Design review of a minibinder against a DUF5675 protein

A histidine stood on one of the strands of the target site, sharing that surface with hydrophobic and charged side chains. The target was a DUF5675 domain-containing protein from Flammeovirga aprica JL-4, and the binder was a minibinder of 93 residues. All structures and mutation effects described here came from computation, and none was measured in the laboratory.

Target sequence: MKKVIIVRLEDSGKQTIGHLSVFDGKEKLMEAKTLELPDKNNARSISCIPRGTYLCKPYSSKNYPNHYEVKNVPNRSHILFHEGNFNHNTEGCILMGKSFKDLNRDGELDVTSSVPTFEKFNGHLDRETFLLQII

Starting binder sequence: NLKIFARDKKIAEQLIKLSETMPPKNGYRVLKDFLDVLEFREEQKKADIKKYEKLKDSIKNAKEKLKEAKILLKEYRKLIKKVRKRMKELEKQ

Modelled complex:
Amino acid sequence: MKKVIIVRLEDSGKQTIGHLSVFDGKEKLMEAKTLELPDKNNARSISCIPRGTYLCKPYSSKNYPNHYEVKNVPNRSHILFHEGNFNHNTEGCILMGKSFKDLNRDGELDVTSSVPTFEKFNGHLDRETFLLQII
Amino acid sequence: NLKIFARDKKIAEQLIKLSETMPPKNGYRVLKDFLDVLEFREEQKKADIKKYEKLKDSIKNAKEKLKEAKILLKEYRKLIKKVRKRMKELEKQ
Repeated sequence: MKKVIIVRLEDSGKQTIGHLSVFDGKEKLMEAKTLELPDKNNARSISCIPRGTYLCKPYSSKNYPNHYEVKNVPNRSHILFHEGNFNHNTEGCILMGKSFKDLNRDGELDVTSSVPTFEKFNGHLDRETFLLQII
Repeated sequence: NLKIFARDKKIAEQLIKLSETMPPKNGYRVLKDFLDVLEFREEQKKADIKKYEKLKDSIKNAKEKLKEAKILLKEYRKLIKKVRKRMKELEKQ
């Protein structure tokens, strides 16, 4: 089972940014930058999810056809990994990109190139269940 | 902002400790991303200093913000140095 590790690097009060690594055993397959909401005690729609270990499974819906869902988040549903460069693109999901940059000059780091980065992530995980650790 | 720095300082301590329990190459990459975040904050304070020095004579509030920005610039520089030291140690492993 592949493992995704997110190490959170900063919570500015407006958002949380982090470092993502994908491992297959000892082999590191890729890394990316993450963007989440700030920590608001797991409150629906305004908070990132708690630190811990989660099982993630393939998810498909009309709006999110090739995605992954974080399972068993207390009092939360439909927490996905998906594309988006800015904190206003999420209500609790985990966004990823290639690099940190203040794209909209609001004083907060955004993630760049989210679509191609998410496509690379999907390619490595290959519609398989994986383990997520958030630190 | 002093609140953001307090969180960054706490995170730095945690990440340096965490780097002791992960593969050294991955610890280096995590700390490099964190260093980029700290350098972004450093550049913000440099810009704030320039902005508030231009305004200091006409606004009392700008003088207080300038003093705070100078303090934060010094503190971020100290934190960056600490993270770079750990990164150099990891390069040698």

That histidine, target His19, faced the binder's second helix, which ran across the strands toward the loop around target Gly107. The first helix lay along target residues 7 to 12 and also reached Ile135. Each trial mutated the current lead, initially the starting design, and was compared with it. Mutations were carried forward only when they produced a new lead.

Trial 1 changed binder Asp33 to Tyr, and predicted affinity fell sharply. From the second helix, the aspartate had hydrogen-bonded to target His19 and formed a salt bridge with target Lys33, resting against both. The mutant could not be placed reliably on the target, so its contacts were unknown. Lost charge and added bulk were both plausible causes.

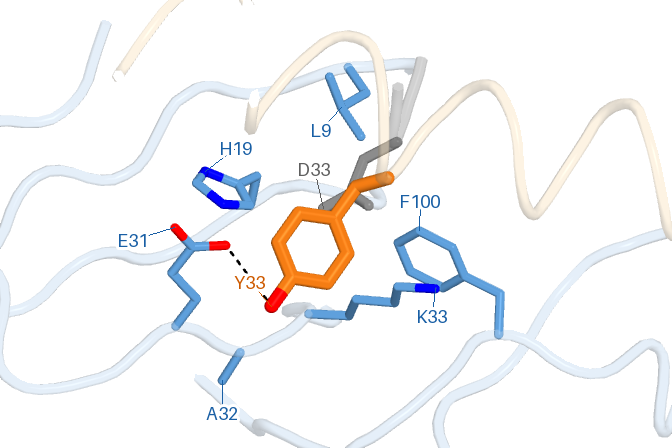
Binder Asp33 to Tyr near target His19, Glu31 and Lys33, with the old side chain in gray, the new one in orange and target residues in blue. Only one of the repeated predictions is pictured each time, with dashes for its possible hydrogen bonds; the text follows the consensus of the predictions, so the two can differ.

Trial 2 combined Asn26 to Gln with Asp33 to Glu in the second helix and ranked lower. Gln26 kept the hydrogen bonds to target Ser21 and Lys28 but lost contact with Phe23. Glu33 still engaged target His19 and Lys33, but also came close to the negative charge of target Glu31. Either mutation could have contributed.

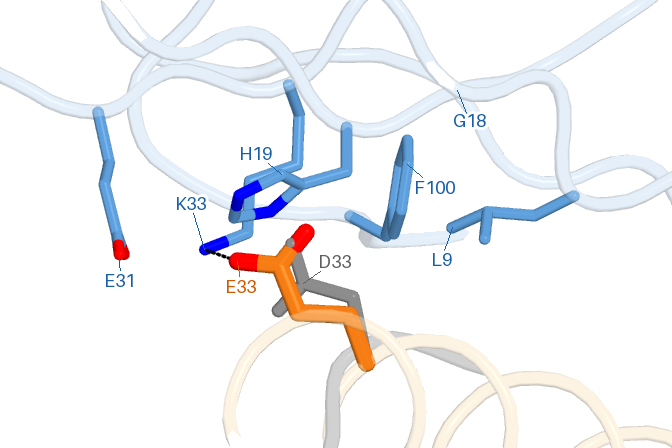
Binder Asp33 to Glu, with target His19, Glu31 and Lys33.

In trial 3, Ile4 to Glu in the first helix was predicted to be very harmful. The isoleucine had rested against target Ser12, whereas the glutamate found no lasting partner. Binder Asp33 also stopped packing against target His19, suggesting that the disturbance extended beyond the mutated helix.

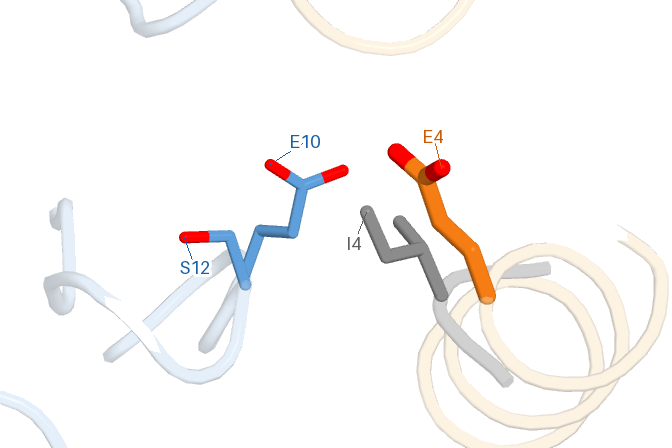
Binder Ile4 to Glu, beside target Glu10 and Ser12.

Trial 4 made Asp33 to Glu alone, and predicted affinity decreased greatly. No dependable binding arrangement emerged to compare with the aspartate's contacts to target His19 and Lys33. Glutamate keeps the charge and adds a methylene group, so side-chain length appeared to matter.

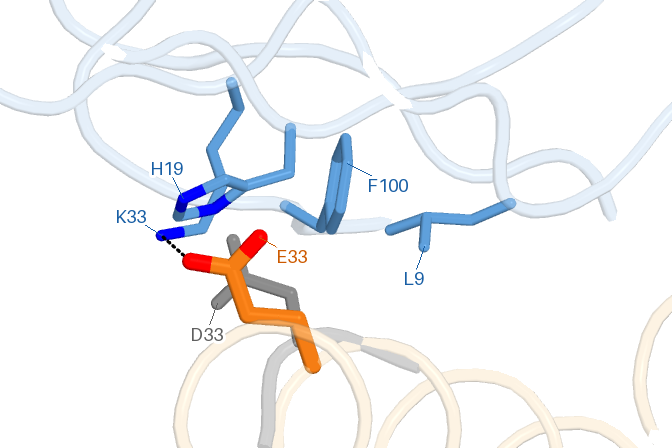
Binder Asp33 to Glu, among target Leu9, His19, Lys33 and Phe100.

Gln44 to Tyr, in trial 5, was predicted to diminish binding. This second-helix glutamine had hydrogen-bonded to the backbone of target Gly107, and the tyrosine only leaned against that residue. A new salt bridge between binder Arg7 and target Asp11 apparently did not compensate. The loop backbone may have been better served by a flexible amide than by a ring.

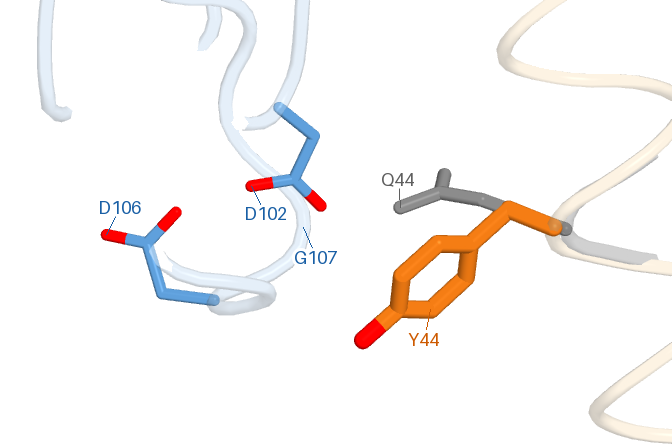
Binder Gln44 to Tyr, near target Asp102, Asp106 and Gly107.

Trial 6 mutated Arg41 to Tyr in the second helix and ranked far lower. The arginine had formed salt bridges with target Glu10 and Glu108 and a hydrogen bond to the Gly107 backbone, linking strand and loop. The mutant's placement was too uncertain to interpret, but a neutral tyrosine could not have supplied those salt bridges.

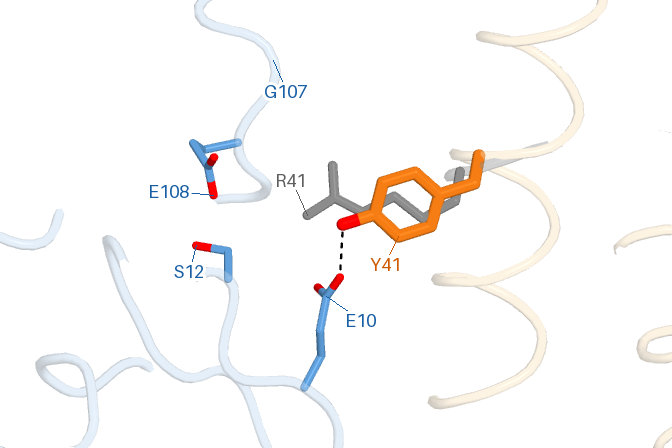
Binder Arg41 to Tyr, with target Glu10, Gly107 and Glu108.

Trial 7 paired Leu18 to Ile in the first helix with Phe40 to His in the second, and predicted affinity decreased. Leu18 had nestled against target Val7 and Ile135, while Ile18 only grazed Ile135. Phe40 had covered target Asp102, Gly107 and Leu109. His40 kept Leu109 and hydrogen-bonded to the Gly107 backbone but lost Asp102, and binder Val37 lost contact with target Leu109. Poorer packing at either position could have been responsible.

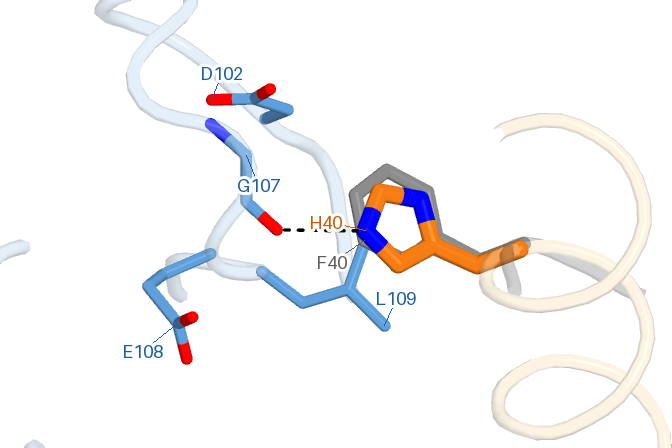
Binder Phe40 to His, beside target Asp102, Gly107 and Leu109.

In trial 8, Phe34 to Tyr in the second helix was predicted to boost binding, and this design became the current lead. Both rings lay against target Leu9. The differences appeared in the first helix, where binder Leu15 replaced Ile11 against target Leu9 and binder Asp8 stopped packing against target Glu10. The added hydroxyl showed no hydrogen bond to the target, so it may have acted by changing how the helices settled.

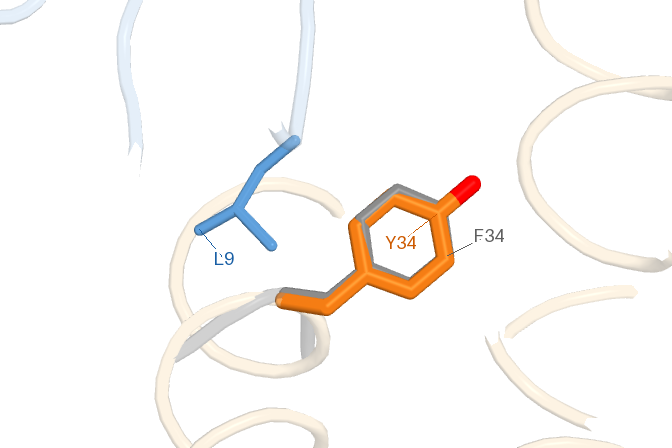
Binder Phe34 to Tyr, next to target Leu9.

Trial 9 changed Asp8 to Asn in the first helix, and predicted affinity rose. The aspartate had sat near the like charge of target Glu10, whereas the asparagine hydrogen-bonded to the backbone of target Asp11. A neutral amide of similar size probably relieved repulsion while remaining able to make polar contacts. The current lead now carried Asn8 and Tyr34.

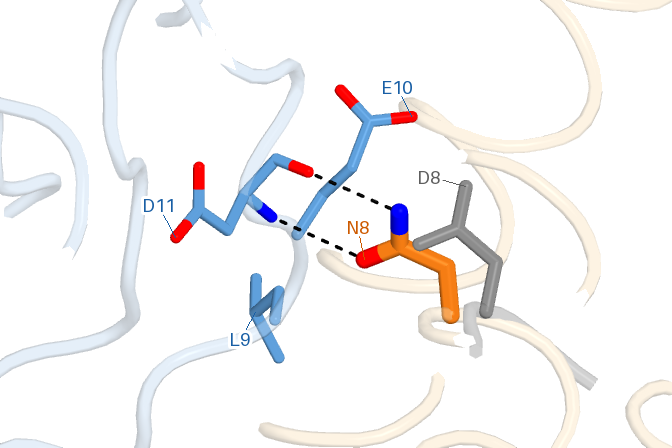
Binder Asp8 to Asn, with target Leu9, Glu10 and Asp11.

Trial 10 applied Asp33 to Glu to this lead and ranked much lower. The glutamate preserved the hydrogen bond to target His19 and the salt bridge to Lys33, and even added packing against target Leu9, His19 and Phe100. These contacts did not explain the loss, although accommodating the longer chain may have introduced strain.

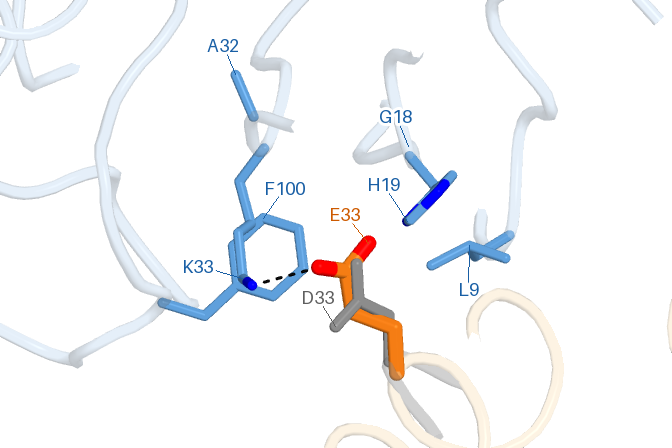
Binder Asp33 to Glu, near target Leu9, His19, Lys33 and Phe100.

With Tyr34 to Phe in trial 11, predicted affinity fell steeply. The ring still met target Leu9, but binder Leu15 no longer did. Binder Asn8 switched its hydrogen bond from the target Asp11 backbone to Glu10, and binder Arg7 bonded to that backbone instead. The hydroxyl again seemed to influence the seating of the first helix.

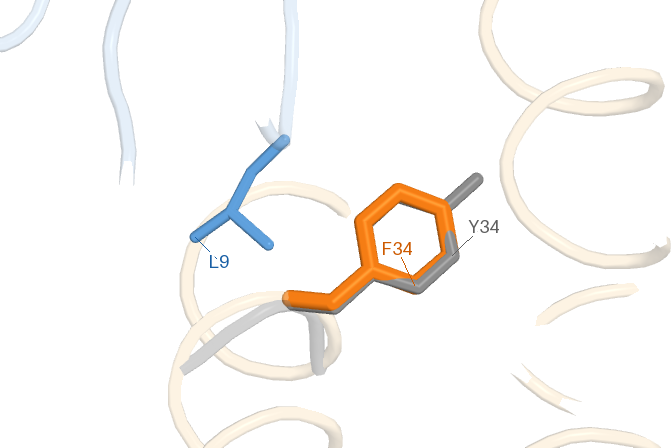
Binder Tyr34 to Phe, beside target Leu9.

Trial 12 joined Asp33 to Glu with Arg41 to Ala, a pair predicted to diminish binding severely. In the lead, these positions held the salt bridges to target Lys33, Glu10 and Glu108, but the double mutant yielded no trustworthy complex. Since Glu33 had been very unfavorable alone, the cost of Ala41 could not be separated out.

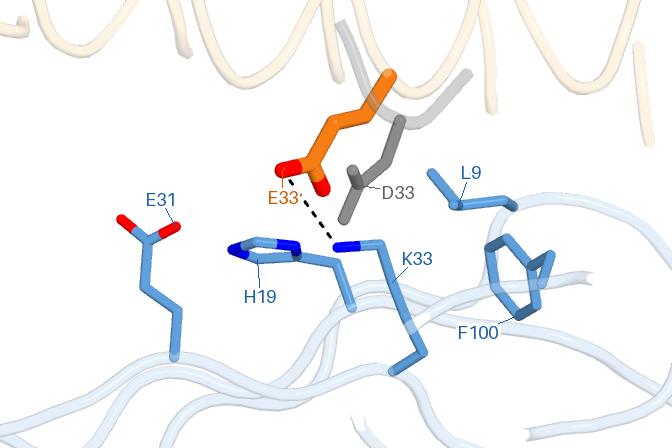
Binder Asp33 to Glu, with target His19, Glu31, Lys33 and Phe100.

Phe40 to His, made alone in trial 13, was predicted to be strongly harmful. As before, the histidine touched target Leu109 and hydrogen-bonded to the Gly107 backbone, giving up the phenylalanine's packing against target Asp102 and Gly107. The new bond appeared to be a poor exchange for a broader, nonpolar ring lying across the loop.

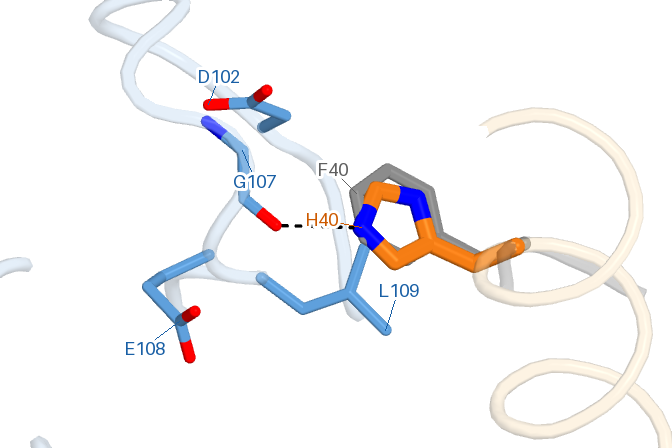
Binder Phe40 to His, near target Asp102, Gly107, Glu108 and Leu109.

Trial 14 mutated Val30 to Ile in the second helix, and predicted affinity increased. Both side chains sat against target Val7 and His19, while binder Asn26 lost its contact with target Phe23. No new partner accounted for the gain, though the extra carbon may have filled the space more snugly. Ile30 joined Asn8 and Tyr34 in the current lead.

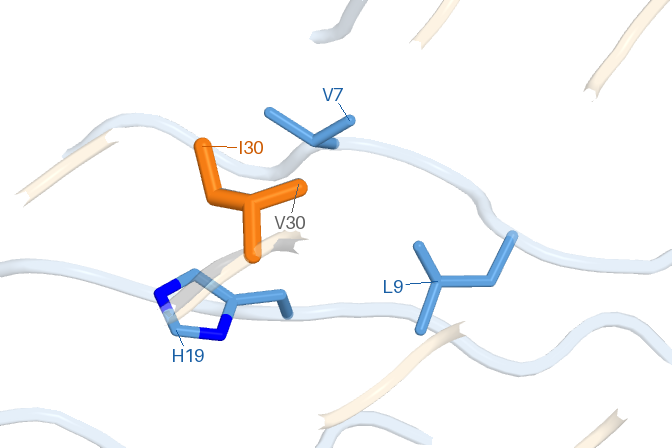
Binder Val30 to Ile, among target Val7, Leu9 and His19.

Trial 15 made Tyr34 to Phe in the Ile30 background and ranked far lower. Once more the ring stayed against target Leu9 while binder Leu15 lost its contact there. The repetition supported an indirect role for the hydroxyl.

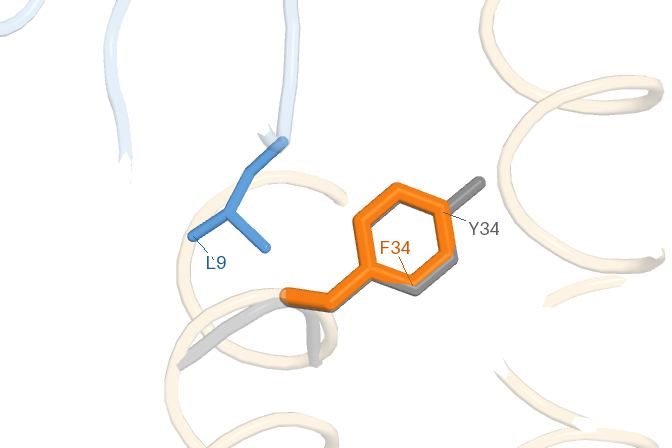
Binder Tyr34 to Phe, with target Leu9.

In trial 16, Leu18 to Ala was predicted to be harmless, ranking about level with the current lead, which kept its leucine. The alanine gave up the packing against target Val7 and Ile135 and made no persistent contact of its own. That packing therefore seemed to contribute little in this background.

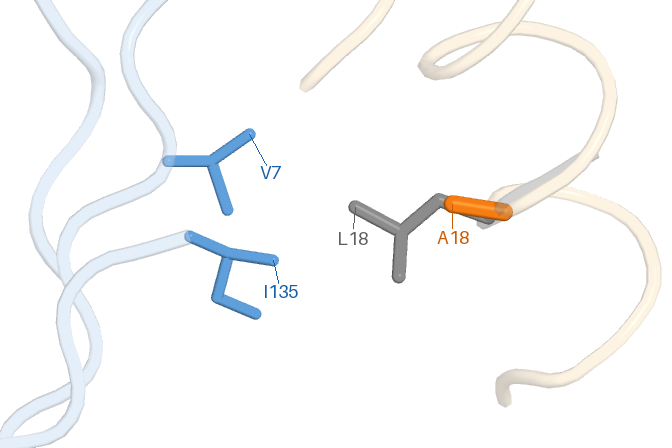
Binder Leu18 to Ala, near target Val7 and Ile135.

Trial 17 combined Ile11 to Thr in the first helix with Ile59 to Glu in a binder loop. The pair was predicted to be helpful, and both entered the current lead. Ile11 had by then regained its place against target Leu9, which Thr11 only brushed, and position 59 had no stable target contact before or after. Binder Arg7 gained a salt bridge with target Asp11, while binder Leu15 and Val37 lost contact with target Leu9 and Leu109, respectively. The salt bridge may have outweighed those losses, but neither mutation could be credited individually.

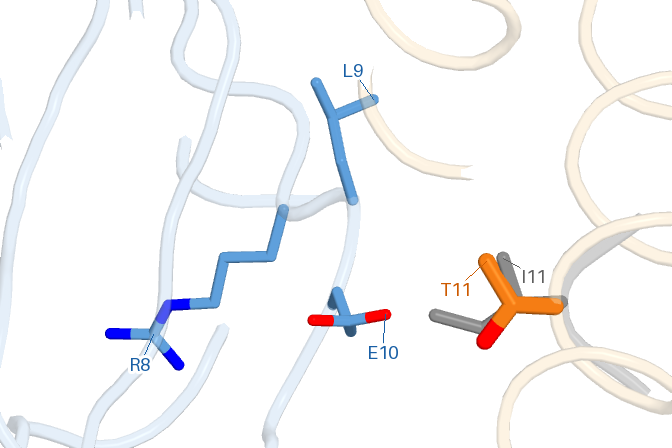
Binder Ile11 to Thr, beside target Arg8, Leu9 and Glu10.

Trial 18 changed Arg29 to Met in the second helix and left predicted affinity essentially unchanged, so the arginine stayed. The methionine still lay against target Glu31 but could not form the arginine's salt bridge. That charge pair apparently added little, as can happen when water competes for the charged groups.

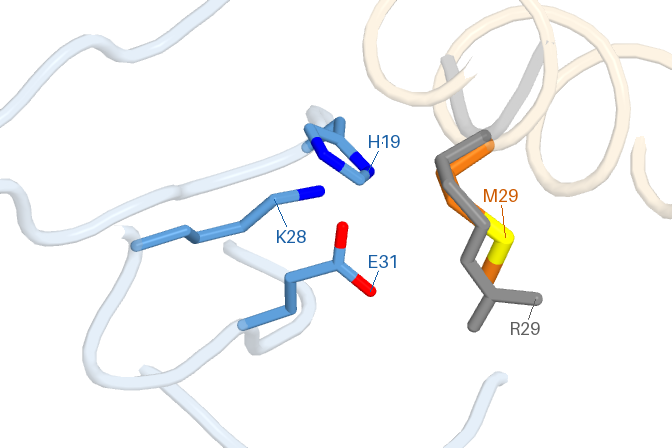
Binder Arg29 to Met, with target His19, Lys28 and Glu31.

The best design was the one from trial 17, carrying Asp8 to Asn, Ile11 to Thr, Val30 to Ile, Phe34 to Tyr and Ile59 to Glu. It ranked far higher than the starting design, and its interface was predicted with confidence.

Final binder sequence: NLKIFARNKKTAEQLIKLSETMPPKNGYRILKDYLDVLEFREEQKKADIKKYEKLKDSEKNAKEKLKEAKILLKEYRKLIKKVRKRMKELEKQ

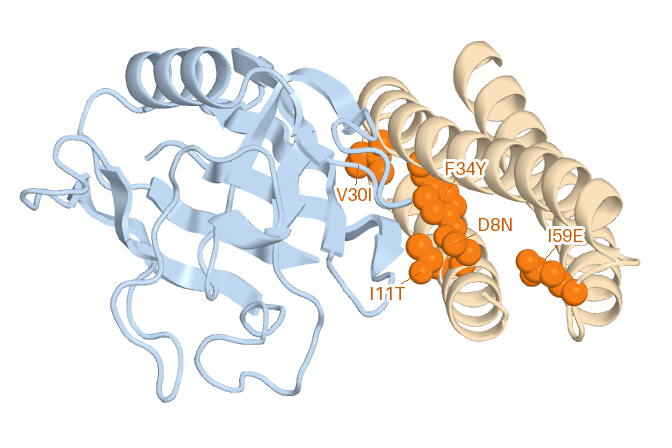
The whole final complex, with the target in pale blue, the binder in pale orange and the side chains that differ from the start as orange spheres.

Overall, the predictions favored an interface built around the binder's second helix. They called for a short acid at position 33 facing target His19 and Lys33, and an arginine at 41 reaching target Glu10 and Glu108. Against the target loop around Gly107, they preferred phenylalanine at 40 and a hydrogen-bonding glutamine at 44. On the strands, isoleucine at 30 suited target Val7 and His19, and tyrosine at 34 consistently outranked phenylalanine over target Leu9. Binder Val37 lay against target Glu10, Ile17 and Phe100, but was never varied.

In the first helix, the predictions favored nonpolar isoleucine at 4 beside target Ser12 and a neutral amide at 8, which in the final model hydrogen-bonded to target Glu10. Binder Thr11 and Glu59 were supported only as a pair, while position 18 tolerated alanine and position 29 methionine. The changes they disfavored were an acid at 4 or 8, a longer or bulkier side chain at 33 even with the charge preserved, loss of the hydroxyl at 34, histidine at 40, and tyrosine at 41 or 44.